# Binder mutations against mitomycin resistance protein

How can a small protein grip a surface that mixes oily rings, charged side chains and exposed backbone? Nonpolar groups need close company, while polar groups need partners to replace the water they give up. This site on mitomycin resistance protein, from Acidobacteriota, poses that problem to a 66-residue minibinder. Nothing here is measured experimentally; structures and binding effects alike are computational predictions.

Target sequence: MATARQLAELISIGPAMLRDFDMLGIHSVAQLSKQEPRKMYERLNRKTGQRQDPCVLDTFCAAVAQARNPRLPANQCQWWYWSRKRKSTAHKEREATTRDARGPRVSQRDRQSPAEG

Starting binder: MSDVTFEQFKEMLEAFGGDISEFTEEAFRVAFARYMEATENYDQSSPQFFAAMRKAYKDLKELKAQ

Each variant is compared with the template, the best design so far. The first template is the starting binder, whose position on the target is uncertain.

## Phenylalanine in place of Asp43, leucine in place of Ser45

Q: Neither binder loop residue has known contacts. After these mutations, does predicted binding go down?

A: Yes, it goes down. The variant cannot be placed reliably either, and neither mutation can be blamed individually.

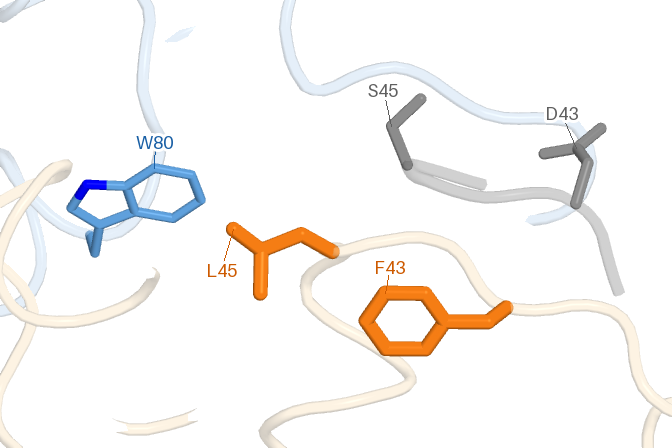
Phe43 and Leu45 (orange) replace Asp43 and Ser45 (gray, overlaid on the new pose), with target Trp80 in blue. Dashes in these pictures mark polar contacts in a single prediction; the text follows the consensus of the predictions, so the two can differ.

## Tyrosine in place of Phe50

Q: Phe50, in the binder's third helix, has no established partners. Would you expect tyrosine to help engagement?

A: No, predicted engagement seems about the same, so Phe50 stays. The added hydroxyl appears tolerated, though the binding geometry remains unclear.

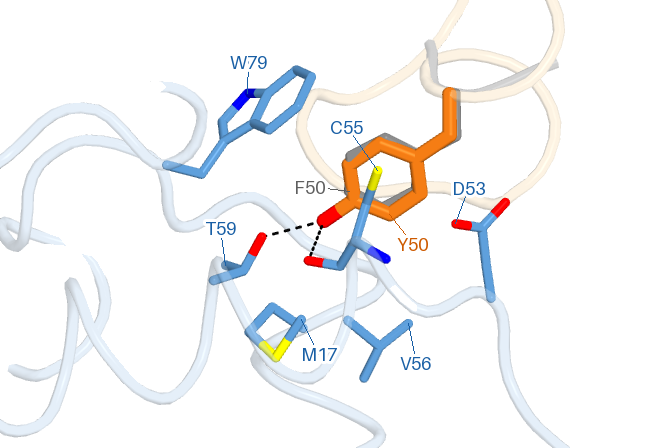
Tyr50 replaces Phe50 near target Asp53, Cys55, Val56 and Trp79.

## Lysine in place of Phe50

Q: Does lysine at that same position reduce the binder's hold?

A: Yes, the predicted hold is reduced. Contacts remain uncertain, but this position may prefer a ring to a flexible, charged chain.

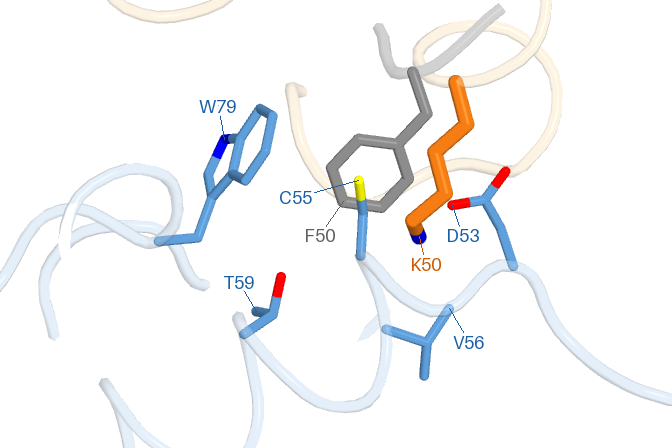
Lys50 replaces Phe50 near target Asp53, Val56 and Trp79.

## Aspartate in place of Ala15

Q: Ala15 sits in the binder's first helix, its contacts unresolved. With aspartate there, does binding fall?

A: Yes, it is predicted to fall. No dependable structure explains this, although aspartate adds bulk and charge and favors helices less than alanine.

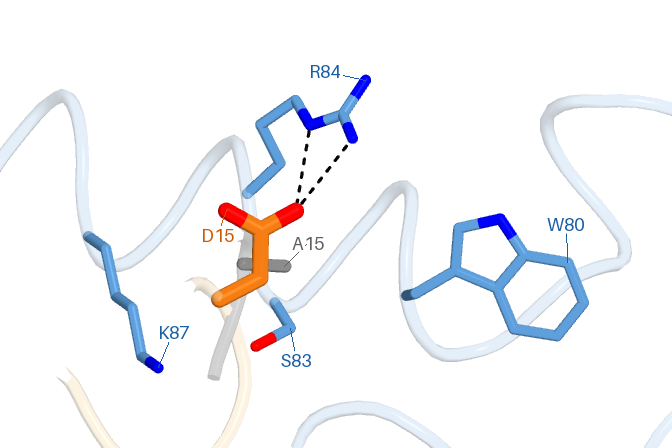
Asp15 replaces Ala15 near target Trp80, Ser83, Arg84 and Lys87.

## Tyrosine in place of Gly17

Q: Gly17, also in the binder's first helix, has no known partners. Should tyrosine help?

A: Yes, it is predicted to help greatly, and this variant becomes the template. Tyr17 makes no consistent target contact, so the benefit may be indirect, perhaps from replacing flexible glycine and steadying the helix.

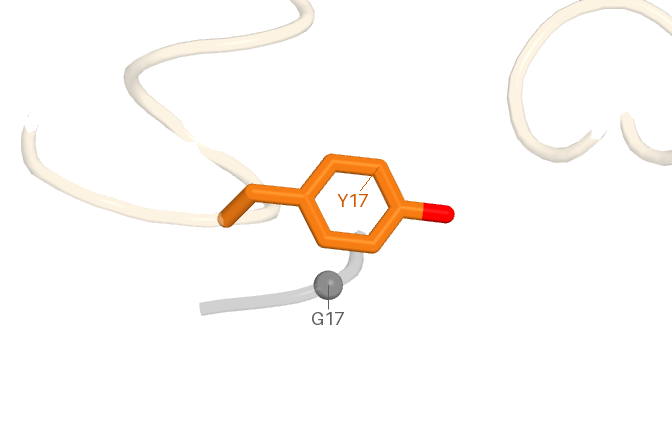
Tyr17 replaces Gly17, with no target residue near enough to show.

## Isoleucine in place of Phe16, leucine in place of Met53

Q: In the binder, first-helix Phe16 touches target Cys55, Ser83 and Lys87, while third-helix Met53 meets target Trp79. Do these mutations loosen the hold?

A: No, the predicted hold becomes firmer, and both enter the template. Ile16 rests against target Cys55 and Trp79 and forms a backbone hydrogen bond to Lys87, while binder Leu53 keeps the contact with target Trp79. Binder Glu11 gains a hydrogen bond to target Trp80, and binder Phe50 reaches target Val56. Nonpolar fit probably improves, though this variant cannot apportion the credit.

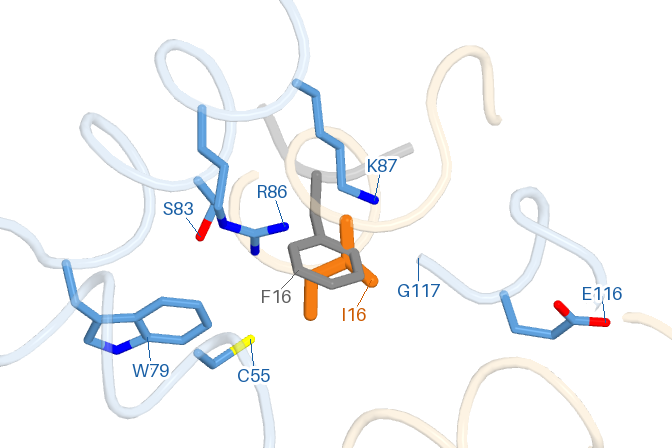
Ile16 replaces Phe16 near target Cys55, Trp79, Ser83 and Lys87.

## Tryptophan in place of Phe49

Q: Phe49, in the binder's third helix, leans on target Trp79. Does binding drop with tryptophan there?

A: Yes, predicted binding drops sharply. Trp49 keeps that contact, but binder Asp43 and Ser45 lose their hydrogen bonds to the backbone of target Ala16 and Gly14. Binder Asp43 instead forms a salt bridge with target Arg19. The larger ring may displace the binder's loop.

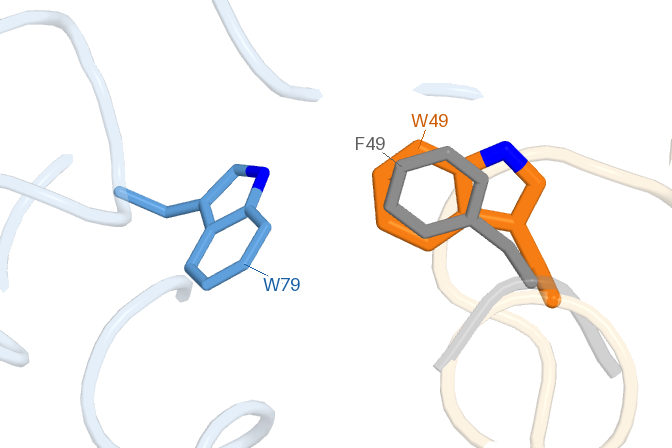
Trp49 replaces Phe49 beside target Trp79.

## Phenylalanine in place of Tyr35

Q: Tyr35, in the binder's second helix, has no lasting target contact. Would you expect phenylalanine to aid engagement?

A: Yes, predicted engagement improves, and Phe35 joins the template. It has no regular target partner either, so contacts do not explain the gain. Losing the hydroxyl might suit the binder's own packing.

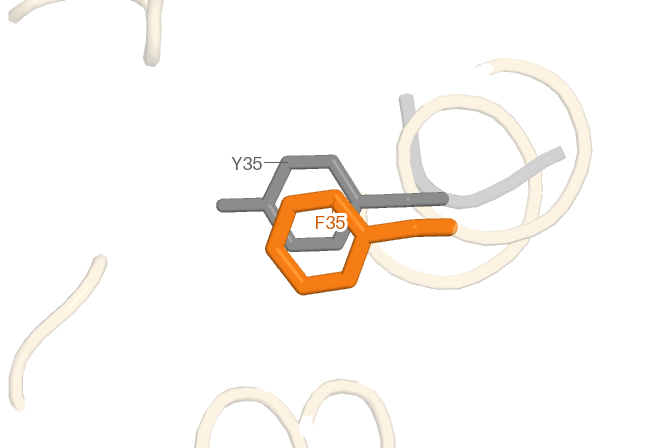
Phe35 replaces Tyr35, with no target residue close enough to draw.

## Phenylalanine in place of Ile16

Q: Binder Ile16 touches target Cys55 and Trp79, with a backbone hydrogen bond to Lys87. Does restoring phenylalanine weaken the hold?

A: Yes, the predicted hold weakens. The ring touches all three and target Ser83, but the hydrogen bond disappears and binder Phe50 leaves target Val56. This isolates a benefit of isoleucine, probably its more compact fit.

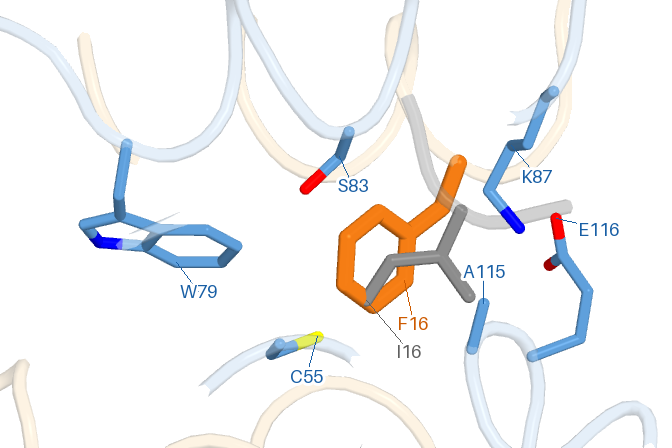
Phe16 replaces Ile16 near target Cys55, Trp79, Ser83 and Lys87.

## Isoleucine in place of Asp43

Q: Binder loop residue Asp43 lies against target Gly14 and Pro15 and hydrogen-bonds to the backbone of Ala16. Does this mutation lower binding?

A: Yes, predicted binding falls steeply. Ile43 retains only target Pro15, and binder Ser45 trades its bonds to the backbone of target Gly14 and Met17 for one to Ser12. A hydrocarbon side chain cannot accept hydrogen bonds, which probably unseats the loop.

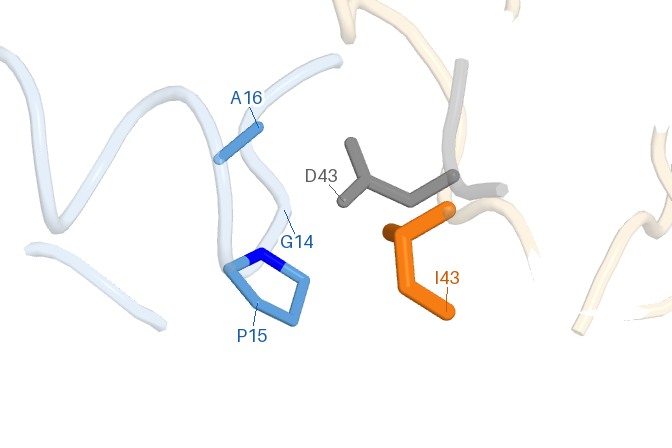
Ile43 replaces Asp43 near target Gly14, Pro15 and Ala16.

## Glutamine in place of Glu14

Q: Glu14, in the binder's first helix, forms a salt bridge with target Arg84. Would glutamine help engagement?

A: No, computed engagement seems essentially unaffected, and the template keeps glutamate. Gln14 hydrogen-bonds to the same arginine, suggesting that a neutral polar partner suffices.

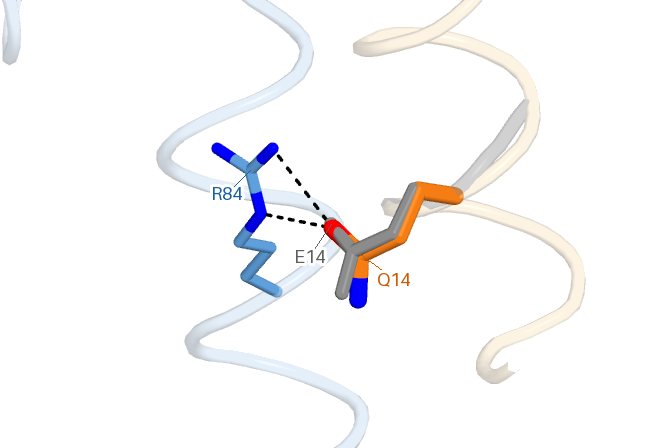
Gln14 replaces Glu14 beside target Arg84.

## Isoleucine in place of Ala15, valine in place of Ile16

Q: Binder Ala15 nestles against target Trp80 and Arg84, while binder Ile16 meets target Cys55, Trp79 and Lys87. Do these mutations reduce the hold?

A: Yes, the predicted hold is much reduced. Ile15 adds target Ser83, Val16 loses target Cys55, and binder Glu14 loses its salt bridge. Crowding at one position, shorter reach at the other, or both could be responsible.

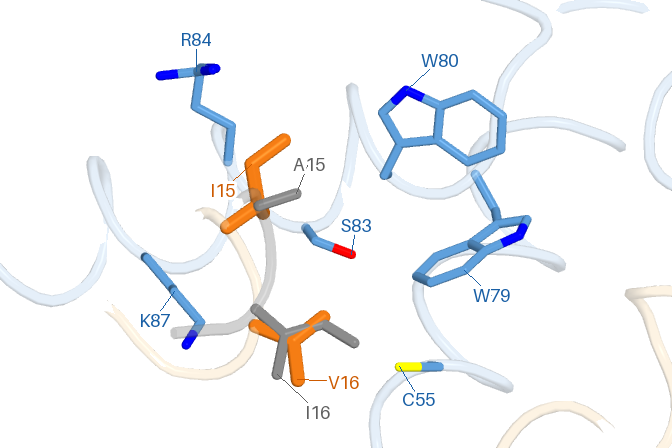
Ile15 and Val16 replace Ala15 and Ile16 near target Cys55, Trp79, Trp80 and Arg84.

## Arginine in place of Ala15

Q: With arginine replacing the binder alanine that touches target Trp80 and Arg84, does binding decline?

A: Yes, predicted binding declines greatly, and the binder no longer has a dependable position. A long, positive side chain may both crowd the site and repel target Arg84.

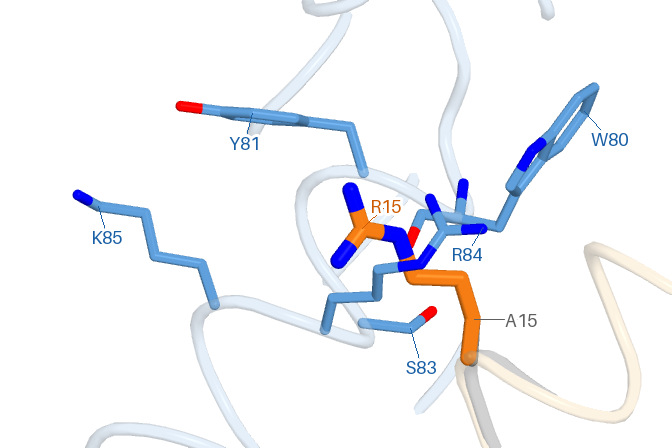
Arg15 replaces Ala15, overlaid on the template's pose near target Trp80 and Arg84.

## Tyrosine in place of Ala15

Q: Binder Ala15 offers target Trp80 and Arg84 a methyl group. Would you expect tyrosine's ring to help?

A: No, it is predicted to hinder engagement severely. Tyr15 also reaches target Tyr81, but binder Glu14 loses its salt bridge, and binder Gln8 and Ile16 leave target Trp80 and Cys55, respectively. Every replacement tried here is larger than alanine, suggesting limited room.

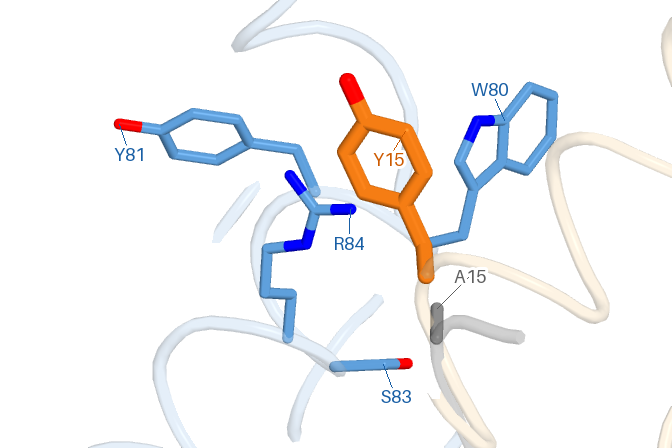
Tyr15 replaces Ala15 near target Trp80, Tyr81 and Arg84.

## Phenylalanine in place of Leu53

Q: Binder Leu53 rests on target Trp79. Does phenylalanine loosen the grip?

A: Yes, the modelled grip is far looser. Phe53 finds no steady target partner, and binder Ile16 loses target Cys55 and Trp79. The rigid ring may disrupt a nonpolar cluster that accommodates leucine or methionine.

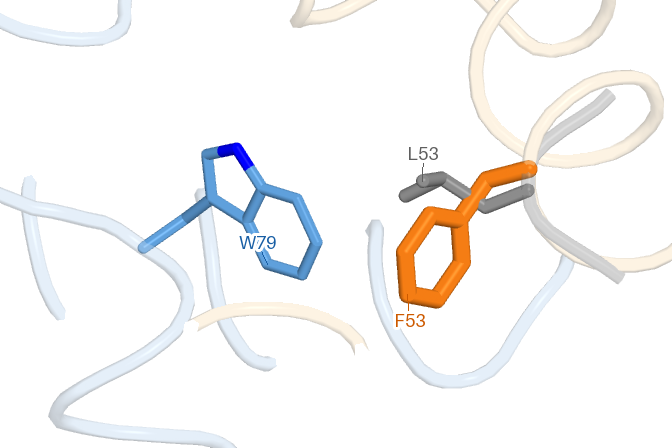
Phe53 replaces Leu53, shown with target Trp79.

## Tyrosine in place of Asp43

Q: Binder Asp43 contacts target Gly14, Pro15 and the backbone of Ala16. With tyrosine there, does binding go down?

A: Yes, predicted binding goes down. Tyr43 covers target Ile13, Gly14 and Pro15 but lacks aspartate's hydrogen bond, and binder Ser45 again switches its hydrogen bonding to target Ser12. Broader packing apparently compensates only partly.

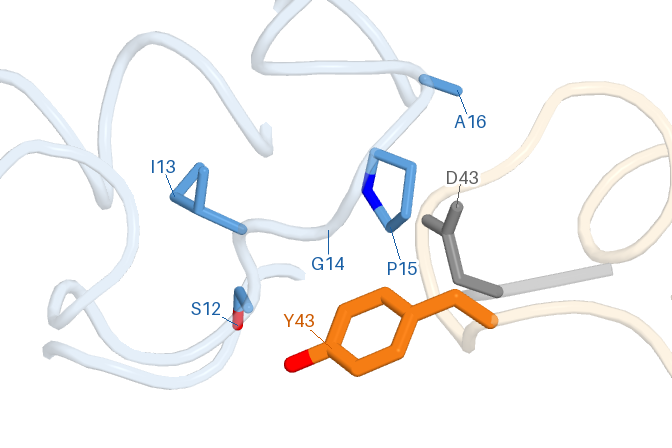
Tyr43 replaces Asp43 near target Ile13, Gly14, Pro15 and Ala16.

## Histidine in place of Ser45, leucine in place of Phe50

Q: Binder Ser45 hydrogen-bonds to the backbone of target Gly14 and Met17, while binder Phe50 touches target Asp53, Cys55, Val56 and Trp79. Should these mutations help?

A: No, they are predicted to hinder engagement greatly. His45 touches target Met17 and Trp79 and hydrogen-bonds to Thr59, but lacks serine's bonds to the backbone. Binder Leu50 retains only target Asp53. Either loss could matter.

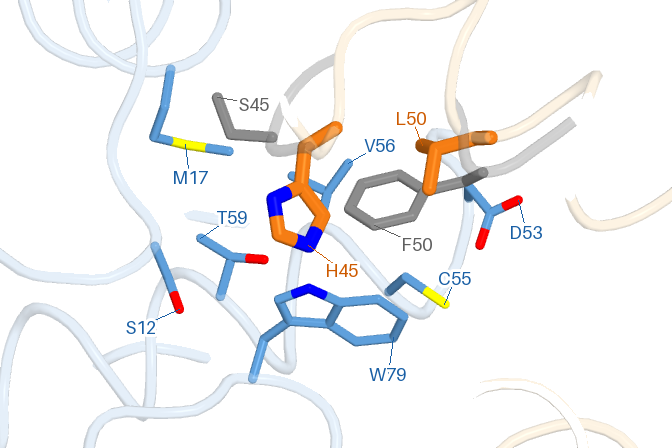
His45 and Leu50 replace Ser45 and Phe50 near target Met17, Asp53, Thr59 and Trp79.

## What this target wants from a binder

The best design carries Ile16, Tyr17, Phe35 and Leu53. It has a confidently modelled interface and is predicted to bind far better than the start.

Its sequence: MSDVTFEQFKEMLEAIYGDISEFTEEAFRVAFARFMEATENYDQSSPQFFAALRKAYKDLKELKAQ

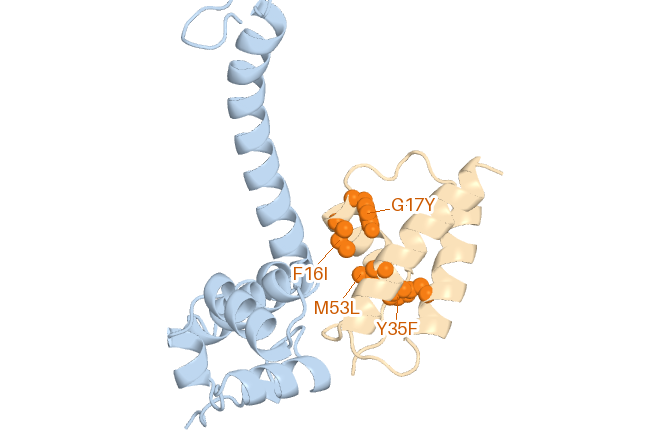
The whole complex shows the target in pale blue, the binder in pale orange and the mutated side chains as orange spheres.

The predictions favor a fitted nonpolar cluster around target Cys55, Val56 and Trp79, built from binder Met12, branched Ile16 and Leu53, and an aromatic ring at position 50. Against target Trp80 and Arg84, they favor small alanine at binder position 15, beside a polar partner for the arginine at 14.

For the exposed backbone from target Gly14 to Met17, they favor short hydrogen-bonding side chains, binder Asp43 and Ser45. Binder Glu11, Gln44 and Arg54 add polar links to target Trp80, Trp79 and Asp53, respectively. Binder Tyr17 and Phe35 are also preferred, possibly because they support the fold.

The predictions disfavor enlarging binder Ala15, putting phenylalanine at 16 or 53, tryptophan at 49 or lysine at 50, and exchanging the loop's hydrogen bonds for hydrophobic bulk.